The starting design was a 78-residue helical minibinder set against a GIY-YIG nuclease family protein from Bacillales. Its first and third helices made most of the contact, lying over a helix of the target and the strands and loops around it.

The target sequence: MKTRLYKFTPWLIRMLIPSGFKGTYILYSKDKNVVEPIYVGRSDTDLQRRLLNHPYMGIADYFEYFTFDSAEKAYLSETALYHSFEVSLLNEIHPAMPAHSHLKCPFCNSTYVDTVKNRVNLIS

The starting binder: MSLEEMKRAIGLIIIYLLKNPDNEEAKKILVDLLFEIKGSKDAPEALDFFIKLVEVIAQYDPEFGKRNMKILEDVLSQ

Structure prediction before any mutation:
């Protein structure tokens, strides 16, 4: 499966991402032709601004992004990426829940995980 | 595919489908990915990871949960 990676530059960020959109992003670094994800994040307000002001500007080589119409979707997306790419990520803090949300992360709750496993057993 | 590669692919396709729920090419990519996972030595752990991600999102979007679990069921039944 191929993902679409863009050079992490202010010009492309402004061209691709409208201001005022919520969303989730992945930053990548390139080392000797190997491209690895190194950071995952989101913005509940303005993804364009978040990326333009990112501490990894000038450090990360590429980015990928997804705009969403809700902070909940952006959070769920950020959480999915955080756990999907965990091995190579420099993130030290699990994604924070949006304000007024009670969405649980099943990777941090073994009881929820056990419920999901029972459903898998019924399918197989 | 390694387990790590399967988890990365699962994460990306699930997020893409969350953003673009009606994209038929993305659904086909998911089906193909699930068939590849099914034949892998790491299938139990990779499928567990898939189910966890779908159920996280299902807390917010139950229809997303139903559609993607149905896709998994169809793959596993073949």
């Amino acid at each position: 499966m191929k993902t679409r990676l863009y050079k992490f530059t202010p010009w492309l960020i402004r061209m691709l991402i409208p201001s005022g959109f919520k969303g989730t992003y992945i930053l990548y670094s390139k080392d000797k032709n190997v491209v690895e994800p190194i950071y995952v994040g989101r913005s509940d307000t303005d993804l364009q601004r978040r990326l333009l002001n990112h501490p990894y500007m000038g450090i990360a080589d590429y980015f990928e992004y997804f705009t969403f119409d809700s902070a909940e979707k952006a959070y769920l997306s950020e959480t999915a990426l955080y756990h999907s790419f965990e091995v190579s990520l420099l993130n030290e803090i699990h994604p924070a829940m949006p304000a007024h949300s009670h969405l649980k992360c099943p990777f941090c709750n073994s009881t929820y995980v056990d419920t999901v496993k029972n459903r898998v057993n019924l399918i197989s | 595919m390694s387990l790590e590669e399967m988890k990365r692919a699962i994460g990306l396709i699930i997020i893409y489908l969350l953003k673009n729920p009606d994209n038929e090419e993305a659904k086909k990519i998911l089906v193909d990915l699930l068939f590849e996972i099914k034949g892998s030595k790491d299938a139990p752990e990779a499928l567990d990871f898939f189910i966890k991600l779908v159920e996280v999102i299902a807390q917010y979007d139950p229809e997303f949960g139903k559609r993607n679990m149905k896709i998994l069921e169809d793959v596993l039944s073949q």

On the binder's first helix, R8 formed a salt bridge with target E36, L12 and I15 rested on a largely hydrophobic surface that included target F66, L81 and F85, and K19 hydrogen-bonded to target T67. On the third helix, F49, K52, L53 and V56 lined the target loop carrying P106 and F107, while Y60 lay against target E72, K73 and L76.

All structures and binding effects here are model predictions rather than experimental findings. Each variant was built on and compared with the parent sequence, meaning the best design up to that point, and every swap was made in the binder.

E4L+K7S weakened predicted binding. In the parent sequence, E4 leaned on target V87 and the backbone of K7 hydrogen-bonded to target S84. The variant could not be placed on the target with confidence, so there were no new contacts to compare. Both swaps removed a charge near the start of the first helix, and either could have been responsible.

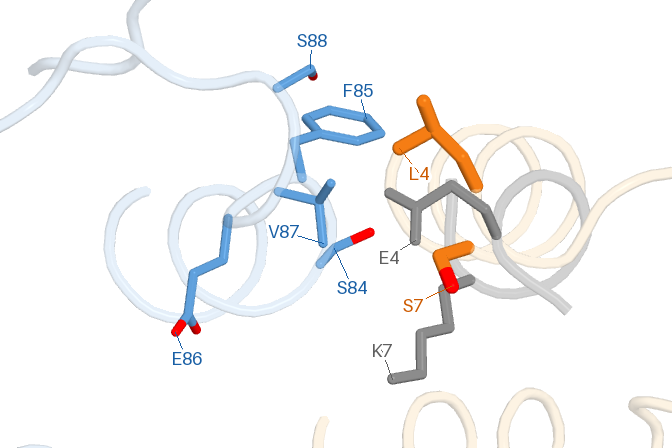
E4L+K7S near target S84, F85, V87 and S88, with old side chains in gray, new ones in orange and target residues in blue. Dashes in these pictures mark polar contacts in a single prediction; the text goes by what most predictions agree on, which may be fewer bonds.

K7N, on its own, was a predicted step back from the parent sequence, and it left the binding position uncertain. Since K7 had bonded to target S84 through its backbone, asparagine could in principle have done the same. Asparagine is a much poorer helix former than lysine, however, so the swap may have unsettled the helix that presented that backbone.

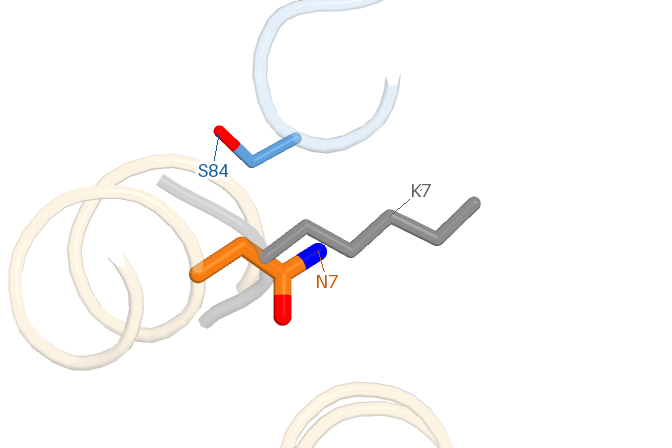
K7N beside target S84.

L12I lowered the modelled affinity for the target. Leucine had touched target M1, T3 and F85, but no dependable arrangement emerged with isoleucine. The two side chains are equal in size and similarly hydrophobic, which points to shape. Isoleucine branches at the beta carbon, right next to the backbone, and that bulk may have sat awkwardly here.

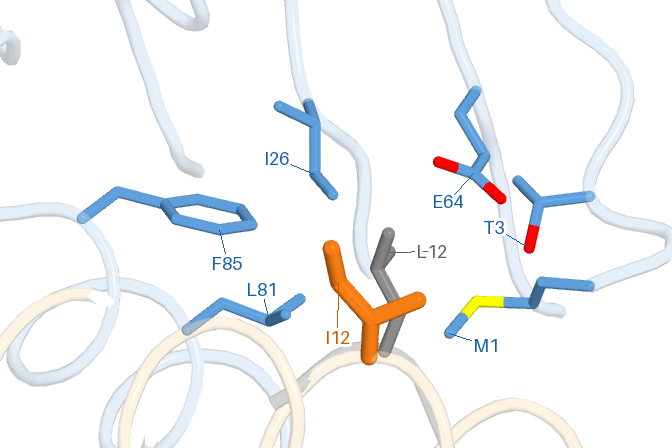
L12I among target M1, T3, L81 and F85.

Carrying Y60Q, the binder was expected to attach less firmly. The tyrosine had done two jobs, hydrogen-bonding to target S70 and spreading its ring across target E72, K73 and L76. Glutamine can make hydrogen bonds but offers no broad, flat face for packing. Losing the ring was a plausible cause, though the variant's structure was too uncertain to confirm it.

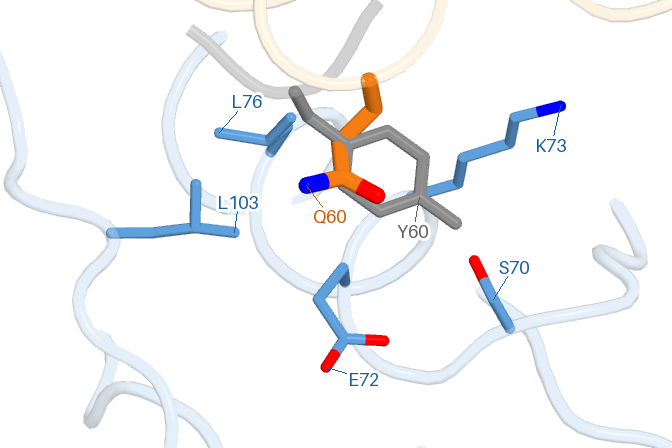
Y60Q with target S70, E72, K73 and L76.

L12V+E55A disfavored binding in the prediction and gave no trustworthy complex. Binder E55 had made no lasting contact with the target, whereas L12 had reached target M1, T3 and F85. Valine is beta-branched like isoleucine, and shorter, so suspicion fell on position 12. A contribution from E55A could not be excluded.

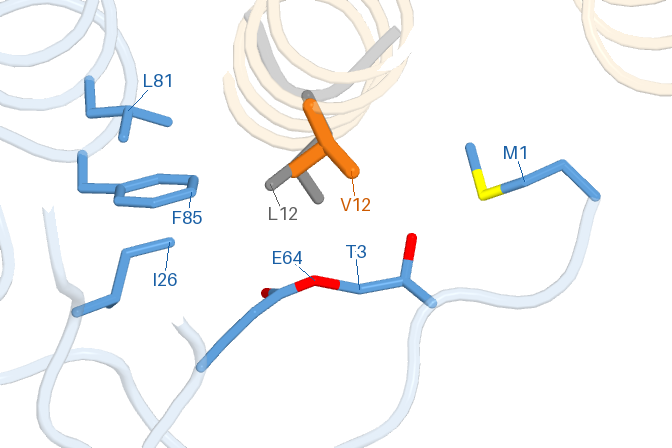
L12V near target M1, T3, L81 and F85.

K19Q+F49H was a large gain for predicted binding and became the parent sequence. Q19 kept the hydrogen bond to the backbone of target T67 and the contact with target F68, giving up lysine's other interactions with T67 while reaching target F66. H49 sat against target H83, S84 and F107, as phenylalanine had, and added a hydrogen bond to S84. A ring with polar nitrogens seems well suited to that partly aromatic, partly polar patch.

Elsewhere, binder E25 gained a hydrogen bond to the backbone of target M1, binder V56 met target L76, and binder L12 lost touch with target T3. Because the swaps came together, neither could claim the gain alone.

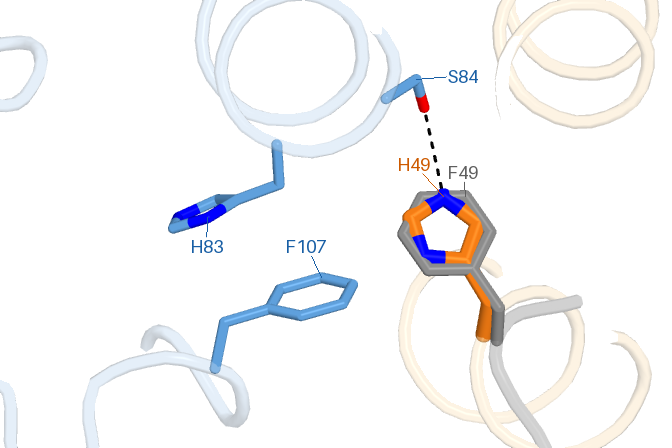
F49H alongside target H83, S84 and F107.

R8Q+L12R had little effect on predicted binding. Q8 still touched target F85 but lost arginine's salt bridge to target E36, hydrogen bond to S88 and packing against P37. R12 also stayed on F85, while forming a salt bridge with target E64 and hydrogen bonds to target T3 and Y28. The bonds from binder E25 to target M1 and binder Y60 to target S70 disappeared. Gains and losses may have roughly cancelled, and the parent sequence was kept.

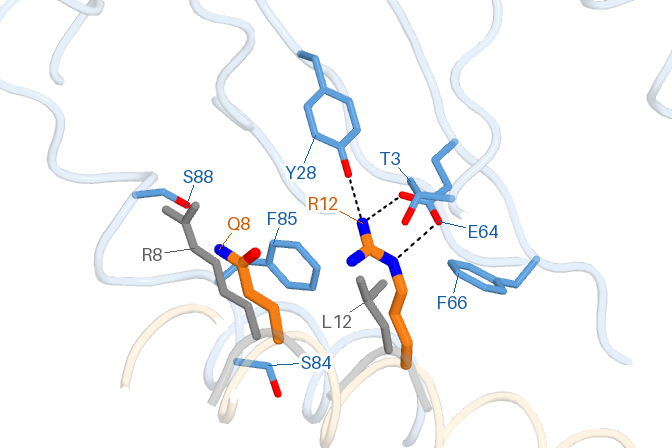
R8Q+L12R with target T3, Y28, E64, F85 and S88.

L12F came out about level with the parent sequence in modelled binding and was not carried forward. Where leucine now touched only target F85, phenylalanine also reached target T3, I26, E64, F66 and L81, although binder E4 slipped off target V87. There was evidently room for a ring, but the contacts did not explain why the extra packing brought no benefit.

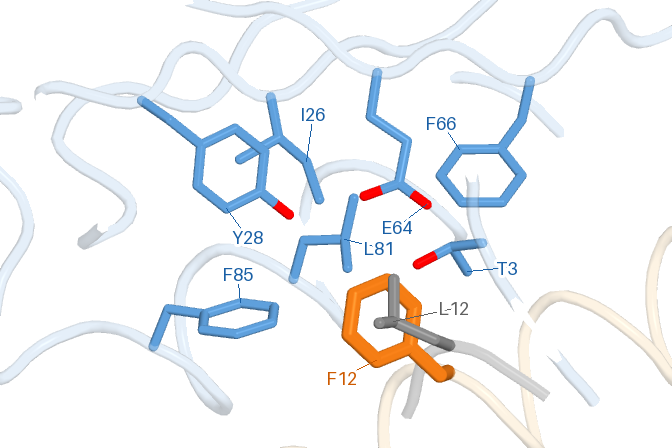
L12F among target T3, I26, E64, F66, L81 and F85.

L53W sharply reduced the computed affinity. Leucine had fitted against target A80 and F107, where the target's helix meets its loop. With tryptophan, the binder found no convincing position. The likely reason was crowding, since a rigid double ring in a space suited to leucine could hold the whole third helix away from the surface.

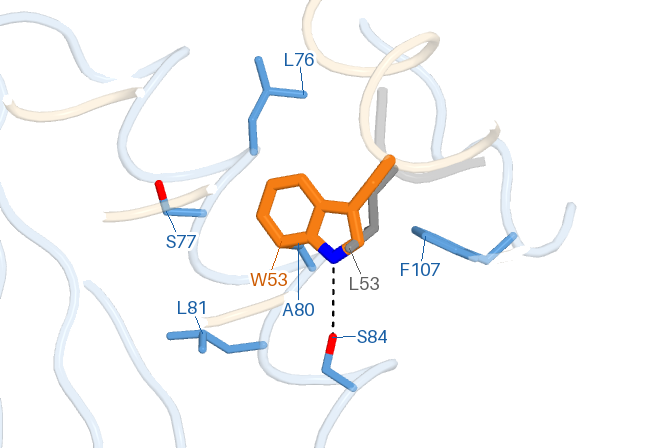
L53W near target L76, A80, S84 and F107.

With Q19I, the binder was predicted to hold on about as firmly as before, so Q19 stayed. Isoleucine preserved the packing against target F66 and F68 but could not make glutamine's hydrogen bond to the backbone of target T67. Binder E25 also lost its bond to target M1. A hydrophobic side chain against those aromatic rings may have been enough to compensate.

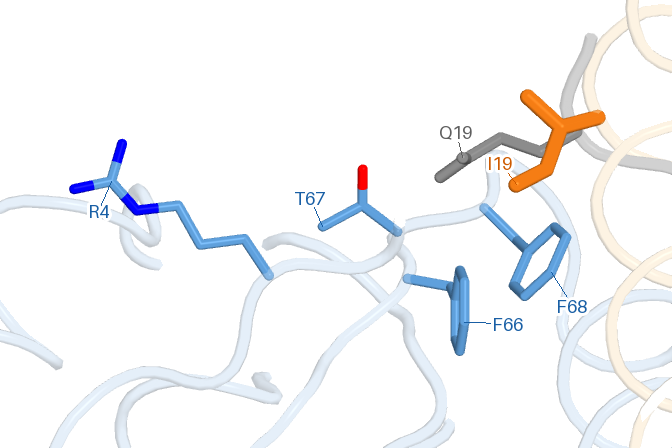
Q19I beside target F66, T67 and F68.

I15Y+H49Q strongly disfavored binding in the model, and no reliable complex formed. I15 had nestled among target F66, S77, A80 and L81, a site probably too tight for tyrosine. H49 had laid its ring against target H83, S84 and F107 and hydrogen-bonded to S84, a role that glutamine could only partly imitate. The damage could have come from either swap or both.

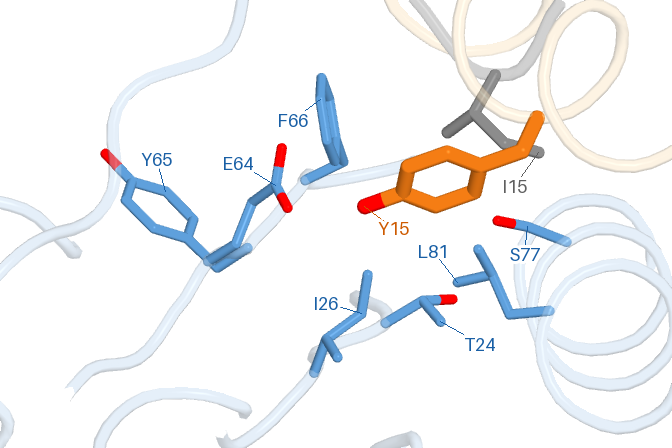
I15Y with target I26, F66, S77 and L81.

E4K+Q19I was a non-event for predicted binding, and neither swap was kept. K4 gave up glutamate's contact with target V87 and only grazed target E36, so the opposite charges did not yield a salt bridge. I19 again rested on target F66 and F68 without the hydrogen bond to target T67. As Q19I alone had been neutral, the charge at position 4 appeared to matter little.

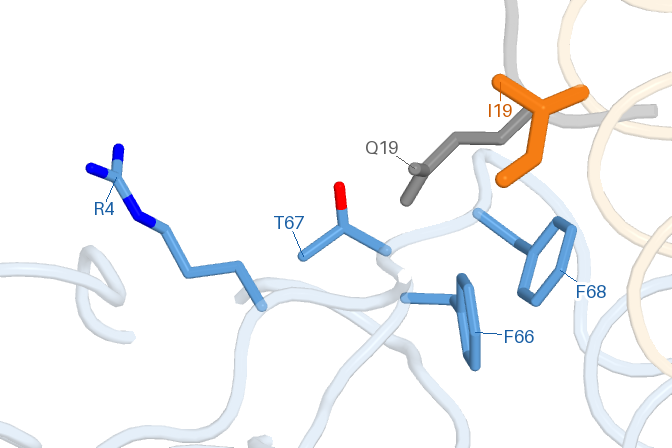
Q19I, from E4K+Q19I, near target F66, T67 and F68.

L18R+E25D greatly weakened predicted binding and left the binder's placement unresolved. L18 had lain against target F68 and K73, so arginine would have brought a positive charge close to a lysine. Aspartate, shorter than glutamate, might have missed the bond from E25 to the backbone of target M1. That bond had vanished in neutral variants too, making L18R the likelier culprit, though it was not tested alone.

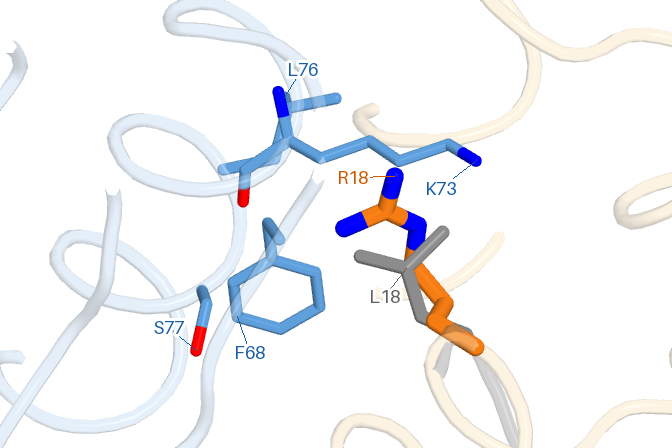
L18R, laid onto the parent sequence's pose, with target F68, K73, L76 and S77.

I15V was a predicted improvement on the parent sequence and took its place. Valine, one methyl group smaller, kept the contacts with target F66, S77 and L81 and dropped the one with target A80. No new contact accounted for the gain. One possibility is that isoleucine had slightly overfilled the site, and trimming it let the helix settle more comfortably.

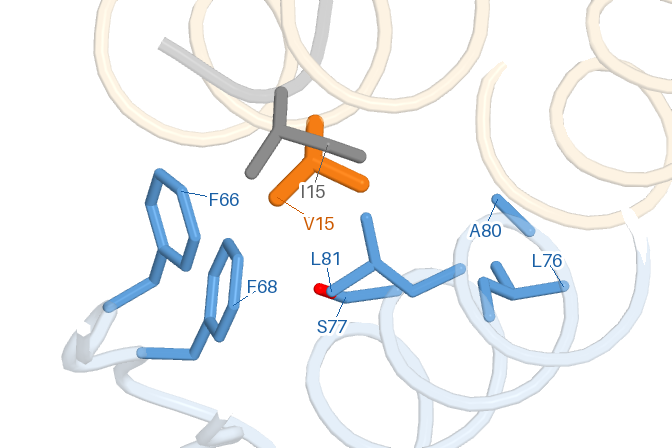
I15V among target F66, S77, A80 and L81.

R8K left the computed affinity essentially as it was, and R8 was retained. Lysine maintained the salt bridge with target E36 and the packing on target F85, while losing the contact with target P37 and the hydrogen bond to target S88. This suggested that a positive charge on a long side chain could do arginine's job here without those extras.

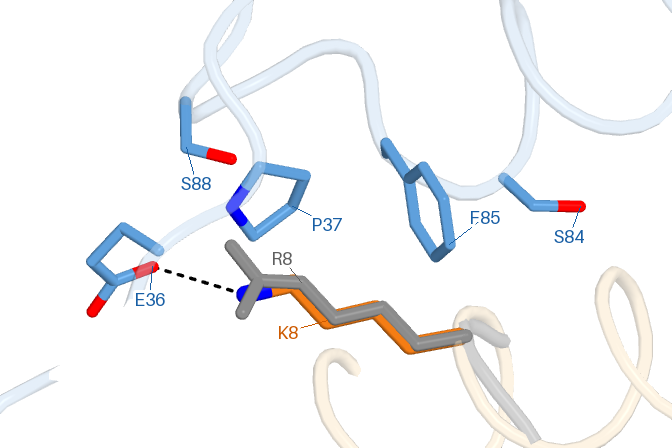
R8K with target E36, P37, F85 and S88.

Carrying K7E, the binder was expected to attach with much the same firmness, so the parent sequence stood. The backbone hydrogen bond to target S84 survived the charge reversal, although binder E4 lost contact with target V87 and binder I57 with target L76. Glutamate, like lysine, is at home in a helix. Set beside the asparagine and serine variants, this suggested that helix preference mattered more than charge at position 7.

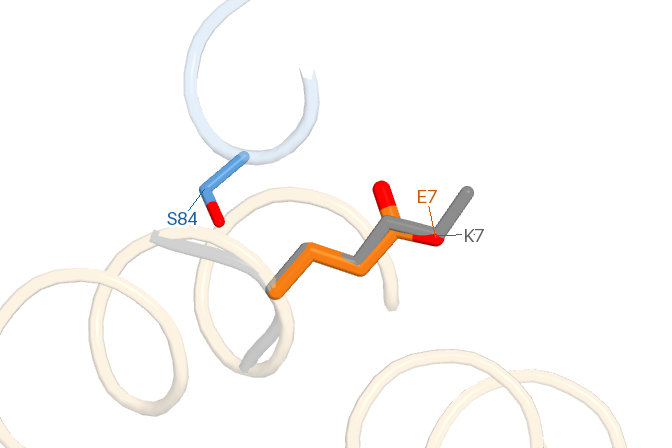
K7E next to target S84.

L18A worked against binding in the prediction. Alanine still touched target F68 but no longer reached target K73. Other contacts shifted as well: binder K7 lost its backbone bond to target S84, binder H49 left target H83, and binder Y60 merely touched target S70 instead of hydrogen-bonding to it. Binder Y16 picked up a contact with target F66. Such scattered changes suggested that leucine's bulk had helped set how the whole binder sat.

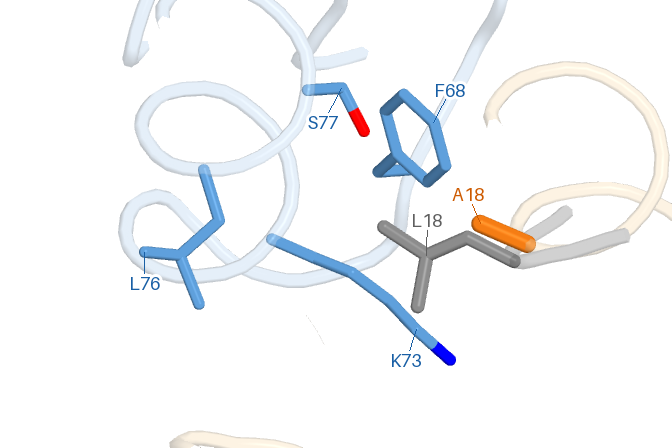
L18A near target F68, K73, L76 and S77.

V15W was a heavy loss for predicted binding. Valine had tucked against target F66, S77 and L81, whereas the tryptophan variant had no well-defined place on the target. The largest side chain probably could not fit at a site that preferred valine even to isoleucine, a reading consistent with the earlier variant containing I15Y.

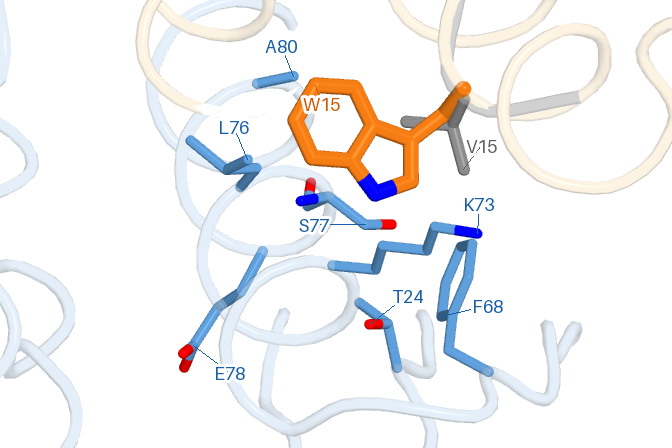
V15W, laid onto the parent sequence's pose, with target F68, L76, S77 and A80.

V56M improved predicted binding and was carried forward. Valine had touched target L76 and P106, and methionine kept both while extending to target T79 and A80. Its long, flexible, unbranched side chain appeared to fill space between the target's helix and loop that valine could not reach. Methionine's greater preference for helices may also have helped.

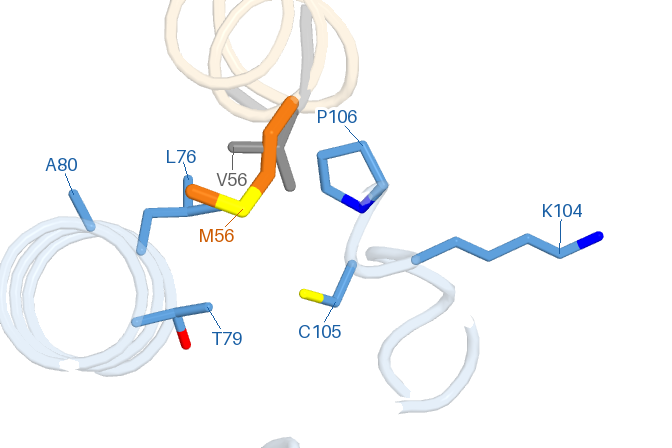
V56M among target L76, T79, A80 and P106.

The best design overall was I15V+K19Q+F49H+V56M, which had a confidently modelled interface and far better predicted binding than the start.

Its sequence: MSLEEMKRAIGLIIVYLLQNPDNEEAKKILVDLLFEIKGSKDAPEALDHFIKLVEMIAQYDPEFGKRNMKILEDVLSQ

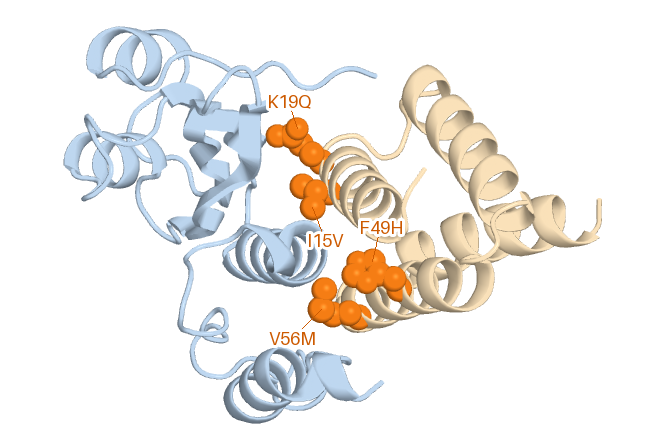
The whole final complex, with the target in pale blue, the binder in pale orange and the side chains of I15V+K19Q+F49H+V56M as orange spheres.

Taken together, the predictions favored a binder with carefully sized hydrophobic side chains along the target helix from K73 to F85. That meant a small valine at binder position 15, leucines at 18 and 53, and a longer, flexible methionine at 56. Around this core, they favored residues able both to pack and to hydrogen-bond: tyrosine at 60 beside target S70, and the jointly introduced histidine at 49 and glutamine at 19, facing target S84 and T67.

Other binder positions were more forgiving. Isoleucine served about as well at 19, either arginine or lysine at 8 paired with target E36, and positions 4 and 7 tolerated charge reversal. Position 12 accepted leucine, phenylalanine or, alongside R8Q, arginine.

Above all, the predictions argued against large aromatic residues at 15 and tryptophan at 53. They also disfavored beta-branched residues at 12, poor helix formers at 7, trading the ring at 60 for glutamine, and shrinking or, less certainly, charging the leucine at 18.